# Side-chain replacements in a minibinder against a tetratricopeptide repeat protein

A phenylalanine near the target's N terminus stood out at this site, its ring surrounded by hydrophobic side chains from two binder helices. The target was a tetratricopeptide repeat protein from Bacteroidales, and its partner was a 91-residue minibinder. All structures and binding changes described here were computed, and none was checked by experiment.

Target sequence: VEEFETVLEHLPATNGNHHEIIAFEYLNLKCYDKAEAYFNKAIDLYIKEGARNFMNNAYDGLIQLYVEKKEPSSNVDHIYEKAMSSMPGDFDLYFKRGRFNIESEFNNEKGIIFLQKYLSNYNESYRLYPLCDVFYYIALGYFRLGAFQEAQSWIDKSLEKNAGYKKSKLLKNEIYSLLSESKD

Starting binder: SELFKRLLKIVKRIIAEEDLQLTLQMTKDFKQEQEDELKDTEEEEEEAYDEGDDDSYEEAEKLQNKIKNLESNIDFLQVLVKHAEKKIAAQ

Predicted starting complex, target first:
Amino acid sequence: VEEFETVLEHLPATNGNHHEIIAFEYLNLKCYDKAEAYFNKAIDLYIKEGARNFMNNAYDGLIQLYVEKKEPSSNVDHIYEKAMSSMPGDFDLYFKRGRFNIESEFNNEKGIIFLQKYLSNYNESYRLYPLCDVFYYIALGYFRLGAFQEAQSWIDKSLEKNAGYKKSKLLKNEIYSLLSESKD
Amino acid sequence: SELFKRLLKIVKRIIAEEDLQLTLQMTKDFKQEQEDELKDTEEEEEEAYDEGDDDSYEEAEKLQNKIKNLESNIDFLQVLVKHAEKKIAAQ
């Protein structure tokens, strides 16, 4: 890897892609400080190059790095915040950040807010994150907050979009069980 | 990683100007391999998305990340192709 760094110094034109490749290799080797430095260098170069669509992969790498390093969830959330500032038109980041906040249980309320912002900008032509999954995570957020009636409403919406969605079926069963107990 | 070892070998040969014609061909071949893998990965992602369950959606997201990495590798290999071509022309 050090030889590759030396080689980059001799190339007449280096760009974000070159630094990103090195960053992922250092991440593979668990050399987290060096990986982070190269991801940040890649992002800086992408900004200078106007290659904004490539920054997504570099930020995904930083998030993977922070998760593997077991950084506090607040630090991971901060990376999402920086990514959203750098790429304000990338509404997929609202889903990713919302999902992270709920799955990690770092902030279920913020997670729901981010997911609702994703829905406000939802475009069916760009279907990487289907509505059944978005609604599932909103329901999960409410479920973890103890807001079981809201969770029920959203999980029903999820199953309306995809009646066979397994994780939504499982969560619906948990919600119904708790609502049944509370009415006994 | 094997990917990184191949990249490093090509870069070292370009700097040392070692058998630049073979090196250029090695670089083009590697780029083509990455392009073929990209095409296969794109097809795999579409199939995973079309299945429509949570495991398939998780797989589709992983494949999208792989696609981004393949695109980055292809761009870097193209820069190496141009660099090797420039060095050959300077001989």
């Amino acid at each position: 890897v050090e030889e590759f760094e030396t080689v980059l110094e001799h190339l007449p034109a280096t760009n974000g892609n070159h630094h990103e490749i090195i960053a992922f290799e250092y991440l593979n080797l668990k050399c987290y400080d060096k990986a982070e430095a190269y991801f940040n260098k890649a992002i800086d170069l992408y900004i200078k190059e106007g290659a904004r669509n490539f920054m997504n992969n570099a930020y995904d790498g930083l998030i993977q790095l922070y998760v593997e390093k077991k950084e506090p969830s607040s630090n991971v959330d901060h990376i999402y915040e920086k990514a959203m500032s750098s790429m304000p038109g990338d509404f997929d980041l609202y889903f990713k950040r919302g999902r992270f906040n709920i799955e990690s249980e770092f902030n279920n309320e913020k997670g729901i807010i981010f997911l609702q912002k994703y829905l406000s900008n939802y475009n069916e032509s760009y279907r990487l994150y289907p509505l059944c999954d978005v609604f599932y995570y909103i329901a999960l957020g409410y479920f973890r907050l103890g807001a079981f009636q809201e969770a029920q409403s959203w999980i029903d919406k999820s199953l309306e979009k995809n009646a066979g969605y397994k994780k939504s079926k499982l969560l619906k069963n948990e919600i119904y069980s708790l609502l049944s107990e509370s009415k006994d | 990683s094997e990917l990184f070892k191949r990249l490093l070998k090509i870069v070292k040969r370009i700097i040392a100007e070692e058998d630049l014609q073979l090196t250029l061909q090695m670089t083009k071949d590697f780029k083509q391999e990455q392009e073929d893998e990209l095409k296969d990965t794109e097809e795999e992602e579409e199939e995973a998305y079309d299945e429509g369950d949570d495991d398939s959606y998780e797989e589709a997201e992983k494949l999208q990340n792989k696609i981004k990495n393949l695109e980055s590798n292809i761009d870097f290999l193209q820069v190496l192709v141009k660099h090797a071509e420039k060095k050959i022309a300077a001989q």

Binder helix 1 lay along target Glu3, Phe4 and Val7, while helix 2 reached the target loop around Arg127. Helix 3 spanned the site, from target Tyr165 past Asn57 and Asn17 to Phe4. Each mutant carried one replacement in the binder and was compared with its parent, the best design up to that point.

## 1. Leu8Thr

Applied to the starting design, Leu8Thr was predicted to favor binding. This helix 1 leucine had rested against target Glu3 and Phe4, whereas threonine kept only Glu3. Nearby, the binder's own Phe4 picked up target Ile21 and Ile22, so the smaller side chain may have let the helix settle differently. Thr8 was carried forward.

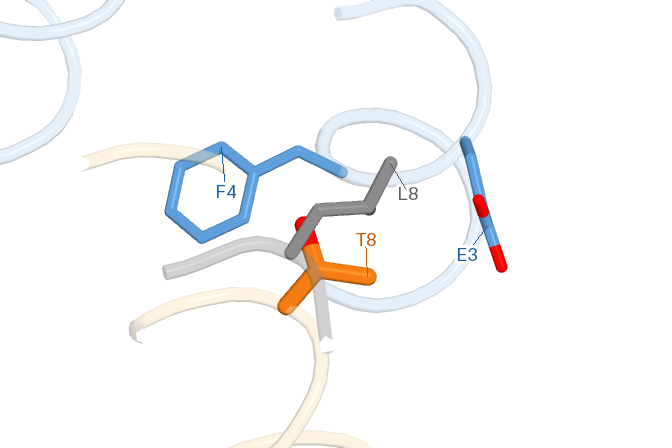
Leu8Thr beside target Glu3 and Phe4, with the old side chain in gray, the new one in orange and target residues in blue. Throughout, dashed lines are the polar contacts of just the one model drawn; the text goes by what most predictions agree on, which may be fewer bonds.

## 2. Arg6Lys

Predicted affinity after Arg6Lys stood about level with the parent's. Neither side chain made a lasting contact with the target from this helix 1 position, and the positive charge was conserved, so the interface had little to respond to. The parent kept Arg6.

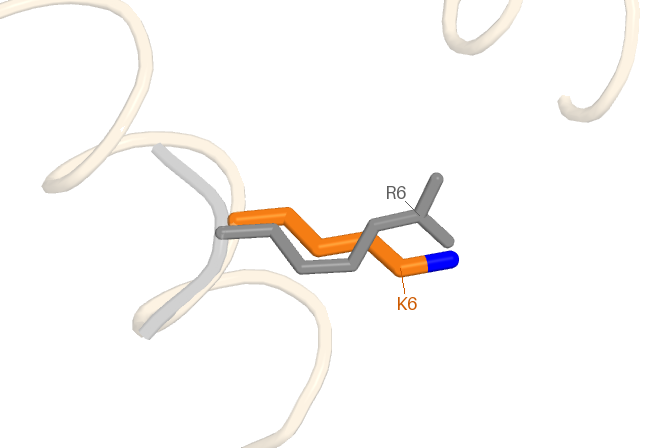
Arg6Lys, with no target residue near enough to be drawn.

## 3. Phe76His

With Phe76His, the computed result was a large loss of binding. Phe76 had reached from helix 3 into a mostly nonpolar patch formed by target Phe4, His18 and Ile21. The mutant could not be placed reliably on the target, leaving no new contacts to inspect. A smaller, more polar imidazole would presumably fill that patch less well and cost more to strip of water. Phe76 stayed.

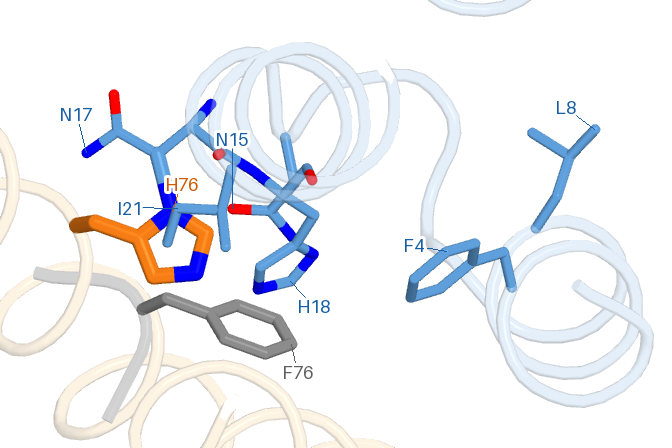
Phe76His among target Phe4, Leu8, Asn15, Asn17, His18 and Ile21.

## 4. Leu7Lys

Modelled against the target, Leu7Lys showed a loss in affinity. The helix 1 leucine had packed against target Phe4, but lysine only grazed target Ile21. Binder Phe4 also lost target Ile22, and binder Asp75 its packing with Asn17, although binder His83 gained target Leu11. The likely cost was putting a charge where a hydrophobic side chain had covered an aromatic ring. Leu7 was retained.

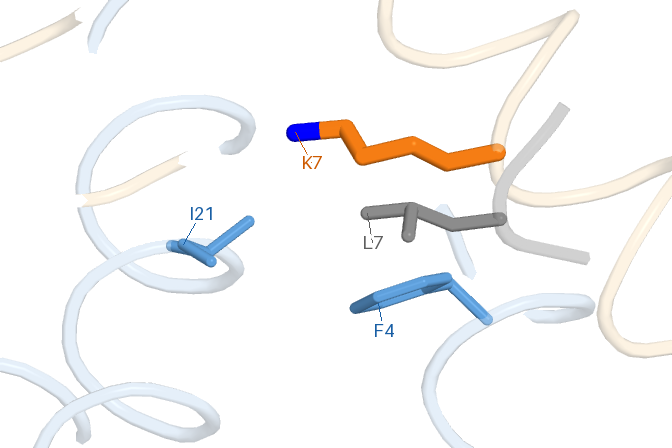
Leu7Lys next to target Phe4 and Ile21.

## 5. Lys68Gly

According to the model, Lys68Gly probably left recognition of the target intact. On helix 3, the lysine had hydrogen-bonded to target Asn56, leaned on Asn57 and formed a salt bridge with Asp60. Glycine merely brushed target Glu20 and Asn57, and binder Gln64 lost target Leu128. However, the lysine had also sat close to target Lys96, and relief of that repulsion may have offset the losses. The parent was unchanged.

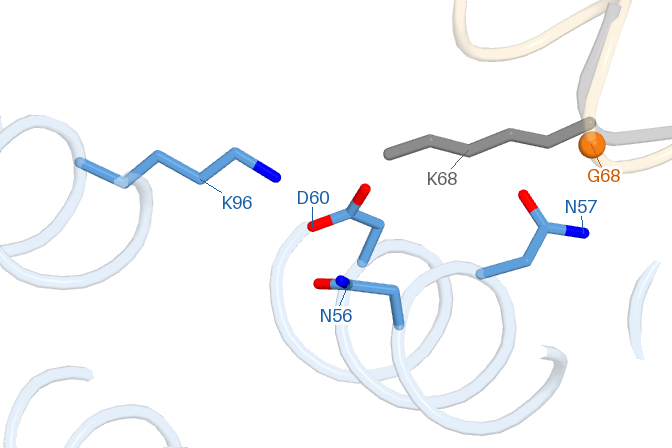
Lys68Gly with target Asn56, Asn57, Asp60 and Lys96.

## 6. Gly52Ser

Introduced into the parent, Gly52Ser was predicted to be neutral for binding. This residue, in the loop between helices 2 and 3, hydrogen-bonded to target Asn162 through its backbone. Serine preserved the bond, and its side chain added no contact. Gly52 remained.

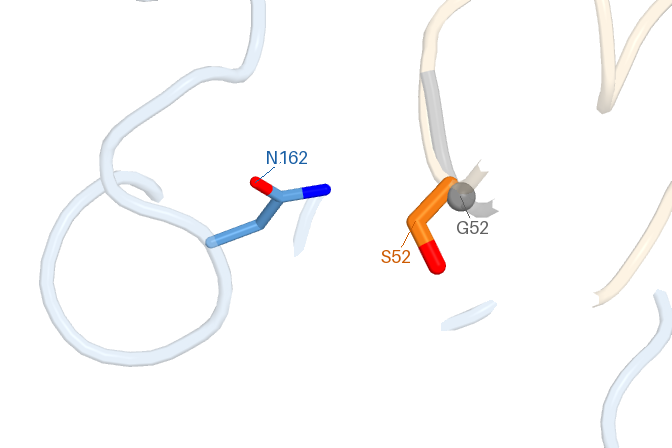
Gly52Ser beside target Asn162.

## 7. Asp54Glu

After Asp54Glu, computed affinity remained close to that of the parent. At the start of helix 3, aspartate had packed against target Tyr165 and Lys166 and hydrogen-bonded to the backbone of Lys166 and Lys167. The longer glutamate lost those bonds but lay against Tyr165 and Lys167, while binder His83 gained target Leu11. Either the bonds were worth little or the new packing compensated. Asp54 was kept.

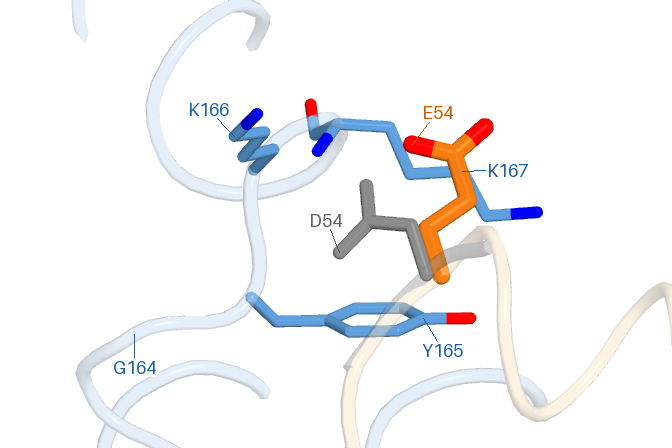
Asp54Glu with target Gly164, Tyr165, Lys166 and Lys167.

## 8. Tyr49Leu

When the binder took on Tyr49Leu, the predicted result was an improvement in binding. Both residues packed from helix 2 against target Arg127 and Leu128, but the leucine mutant added a backbone hydrogen bond to Arg127. A more compact hydrophobic side chain may have let the main chain approach this loop more favorably. This mutant became the parent.

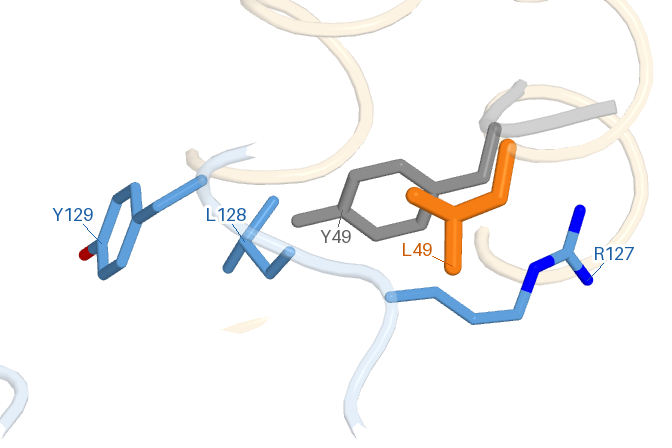
Tyr49Leu beside target Arg127, Leu128 and Tyr129.

## 9. Ala60Tyr

Set against the target, Ala60Tyr gave a large loss in predicted affinity. The helix 3 alanine had scarcely reached target Leu128. Tyrosine packed against that residue and hydrogen-bonded to its backbone, and binder Tyr57 gained target Cys132.

Helix 2, however, gave up contacts: binder Glu46 lost its salt bridge to target Arg127, and binder Leu49 lost both its backbone bond to Arg127 and its packing with Leu128. The ring seemed to have made room for itself by crowding helix 2 away from the loop. Ala60 stayed.

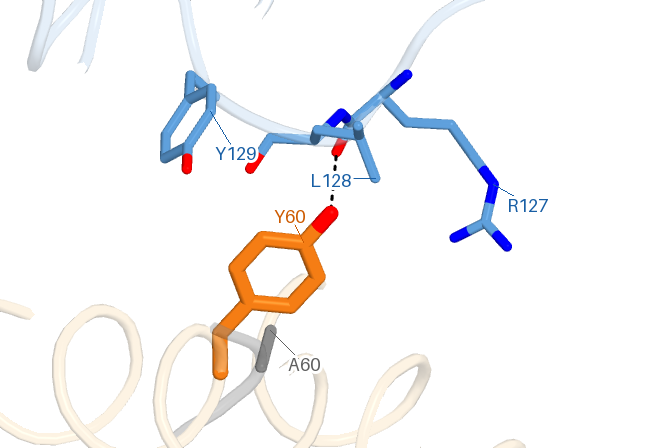
Ala60Tyr beside target Arg127, Leu128 and Tyr129.

## 10. Ser72Asn

In the model, Ser72Asn probably made little difference to recognition. The helix 3 serine had hydrogen-bonded to target Asn17 and Glu20. Asparagine engaged Asn17 alone, packing against it and bonding to both its side chain and backbone. Meanwhile, binder Lys68 lost its bond to target Asn56, and binder Asp75 its packing with Asn17. The exchange looked roughly even, and Ser72 was retained.

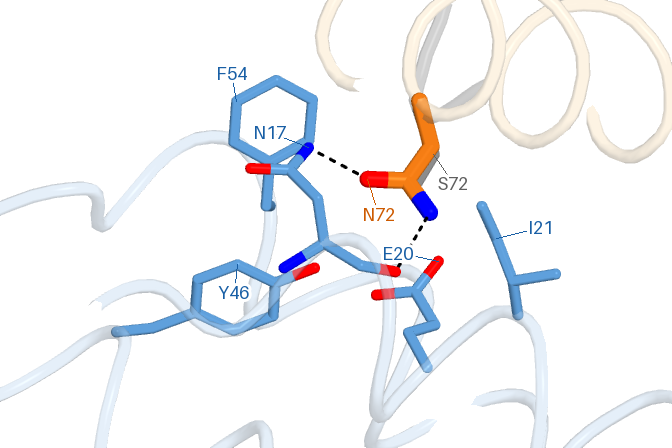
Ser72Asn among target Asn17, Glu20, Ile21, Tyr46 and Phe54.

## 11. Asp75Asn

Made in the parent, Asp75Asn was predicted to strengthen binding. The helix 3 aspartate had lain against target Asn17 and Phe54, and asparagine kept both contacts while adding a hydrogen bond to Asn17. An amide can donate as well as accept hydrogen bonds, and it was probably easier than a carboxylate to accommodate beside an aromatic ring. Asn75 was carried forward.

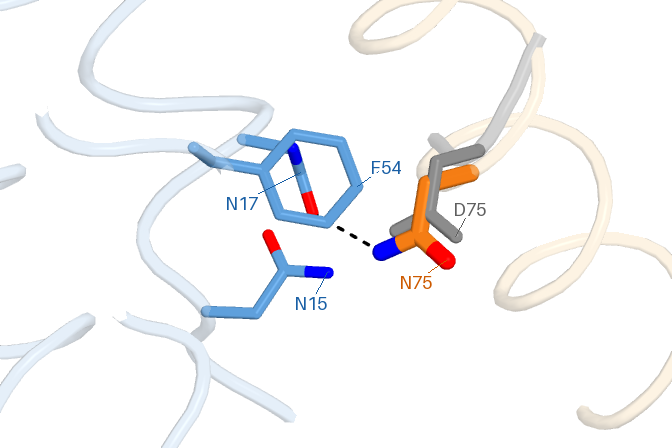
Asp75Asn with target Asn15, Asn17 and Phe54.

## 12. Ile15Val

Modelled affinity after Ile15Val roughly matched the parent's. Valine preserved this helix 1 position's packing against target Val7 and His10 and also met Leu11. Either branched hydrophobic side chain apparently suited the surface, and the parent kept Ile15.

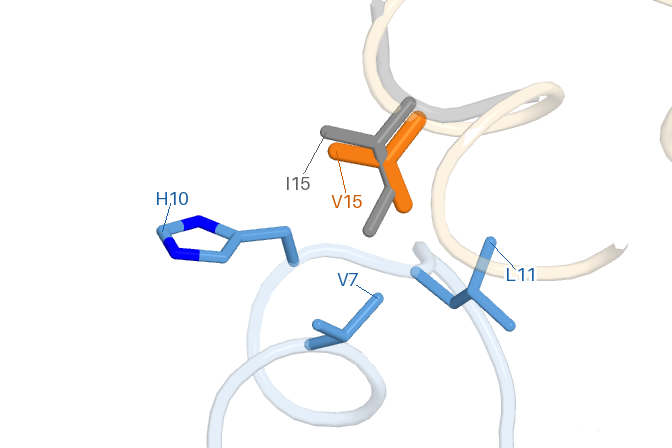
Ile15Val next to target Val7, His10 and Leu11.

## 13. Asn75Ser

With Asn75Ser, the expected result was essentially no change in binding. Serine gave up the packing against target Asn17 but kept the hydrogen bond to it, along with the contact to Phe54. This supported the idea that position 75 benefited from an uncharged hydrogen-bonding group, whether amide or hydroxyl. Asn75 remained.

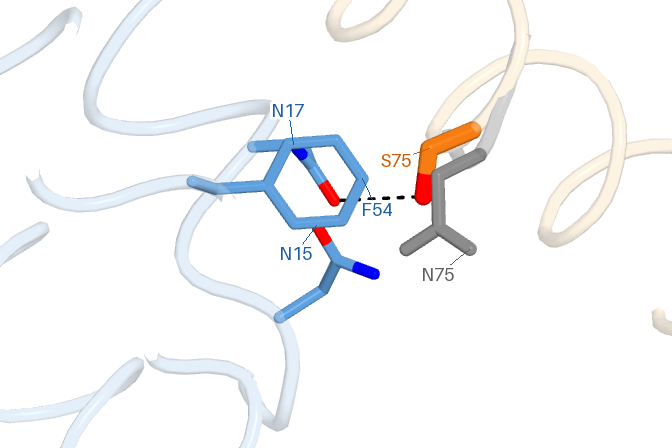
Asn75Ser with target Asn15, Asn17 and Phe54.

## 14. Phe4Val

Evaluated against the target, the binder's Phe4Val mutant showed a gain in predicted affinity. Early in helix 1, the phenylalanine had touched target Phe4, Ile21, Ile22 and Glu25. Valine kept only target Phe4 and Glu25, and binder Val11 lost target Leu11. The contacts, which only diminished, did not explain the gain. This mutant became the parent.

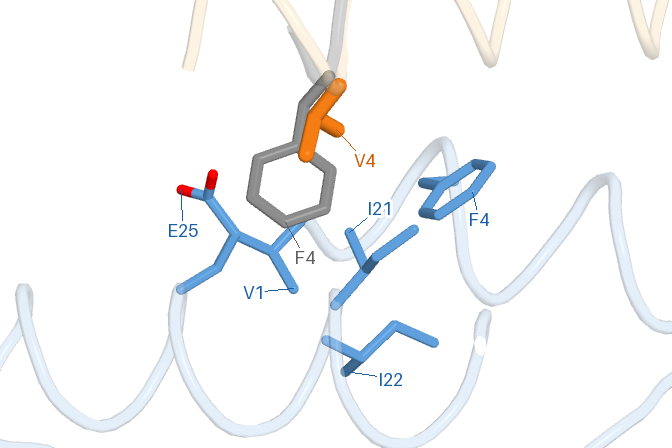
Binder Phe4Val among target Val1, Phe4, Ile21, Ile22 and Glu25.

## 15. Ser72Phe

By the model's account, Ser72Phe probably impaired recognition severely. Serine's side-chain hydrogen bonds to target Asn17 and Glu20 gave way to a backbone bond to Asn17 and packing against Asn17, Glu20, Phe54 and Asn57. Binder Phe76 also gained contact with Asn17. Since asparagine had been tolerated here, the likely trouble was a bulky nonpolar ring covering polar groups whose hydrogen bonds it could not satisfy. Ser72 stayed.

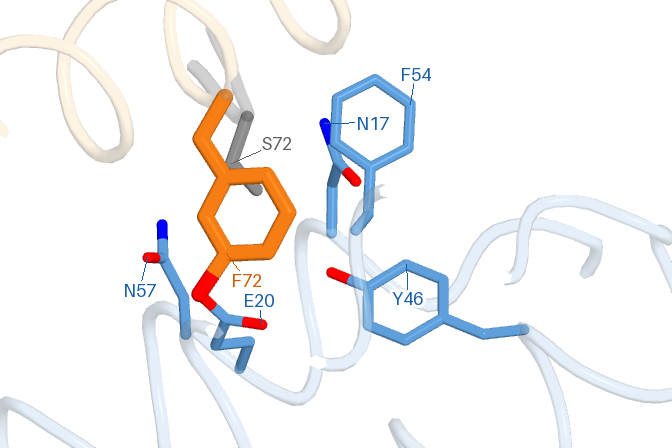
Ser72Phe among target Asn17, Glu20, Tyr46, Phe54 and Asn57.

## The resulting binder and the target's preferences

The best design was Phe4Val/Leu8Thr/Tyr49Leu/Asp75Asn. It was predicted to bind far better than the starting design, and its interface was modelled with confidence.

Final binder: SELVKRLTKIVKRIIAEEDLQLTLQMTKDFKQEQEDELKDTEEEEEEALDEGDDDSYEEAEKLQNKIKNLESNINFLQVLVKHAEKKIAAQ

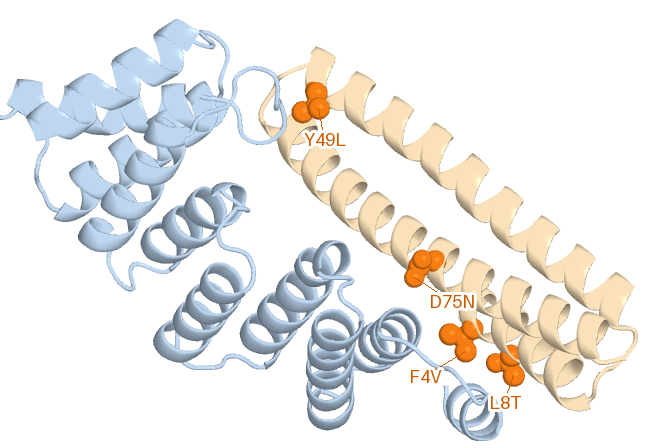
The final complex, with the target in pale blue, the binder in pale orange and side chains that differ from the start as orange spheres.

The predictions favored hydrophobic cover for target Phe4 and Ile21, supplied by binder Phe76 and Leu7. Elsewhere on helix 1 they preferred modest side chains, with valine at 4, threonine at 8 and either isoleucine or valine at 15. Facing target Asn17, they favored small, uncharged hydrogen-bonding residues, serine or asparagine, at binder positions 72 and 75. At the target's Arg127 and Leu128, the preferred combination was leucine at binder position 49 with alanine left at 60. Binder positions 6, 52, 54 and 68 each tolerated the one replacement tried.

The changes to avoid, on these predictions, were polarity or charge at binder positions 7 and 76 and bulky rings at 60 and 72. Those rings added contacts while sharply lowering predicted affinity, so matching a side chain's size and polarity to its surroundings appeared to matter more than how much of the target it touched.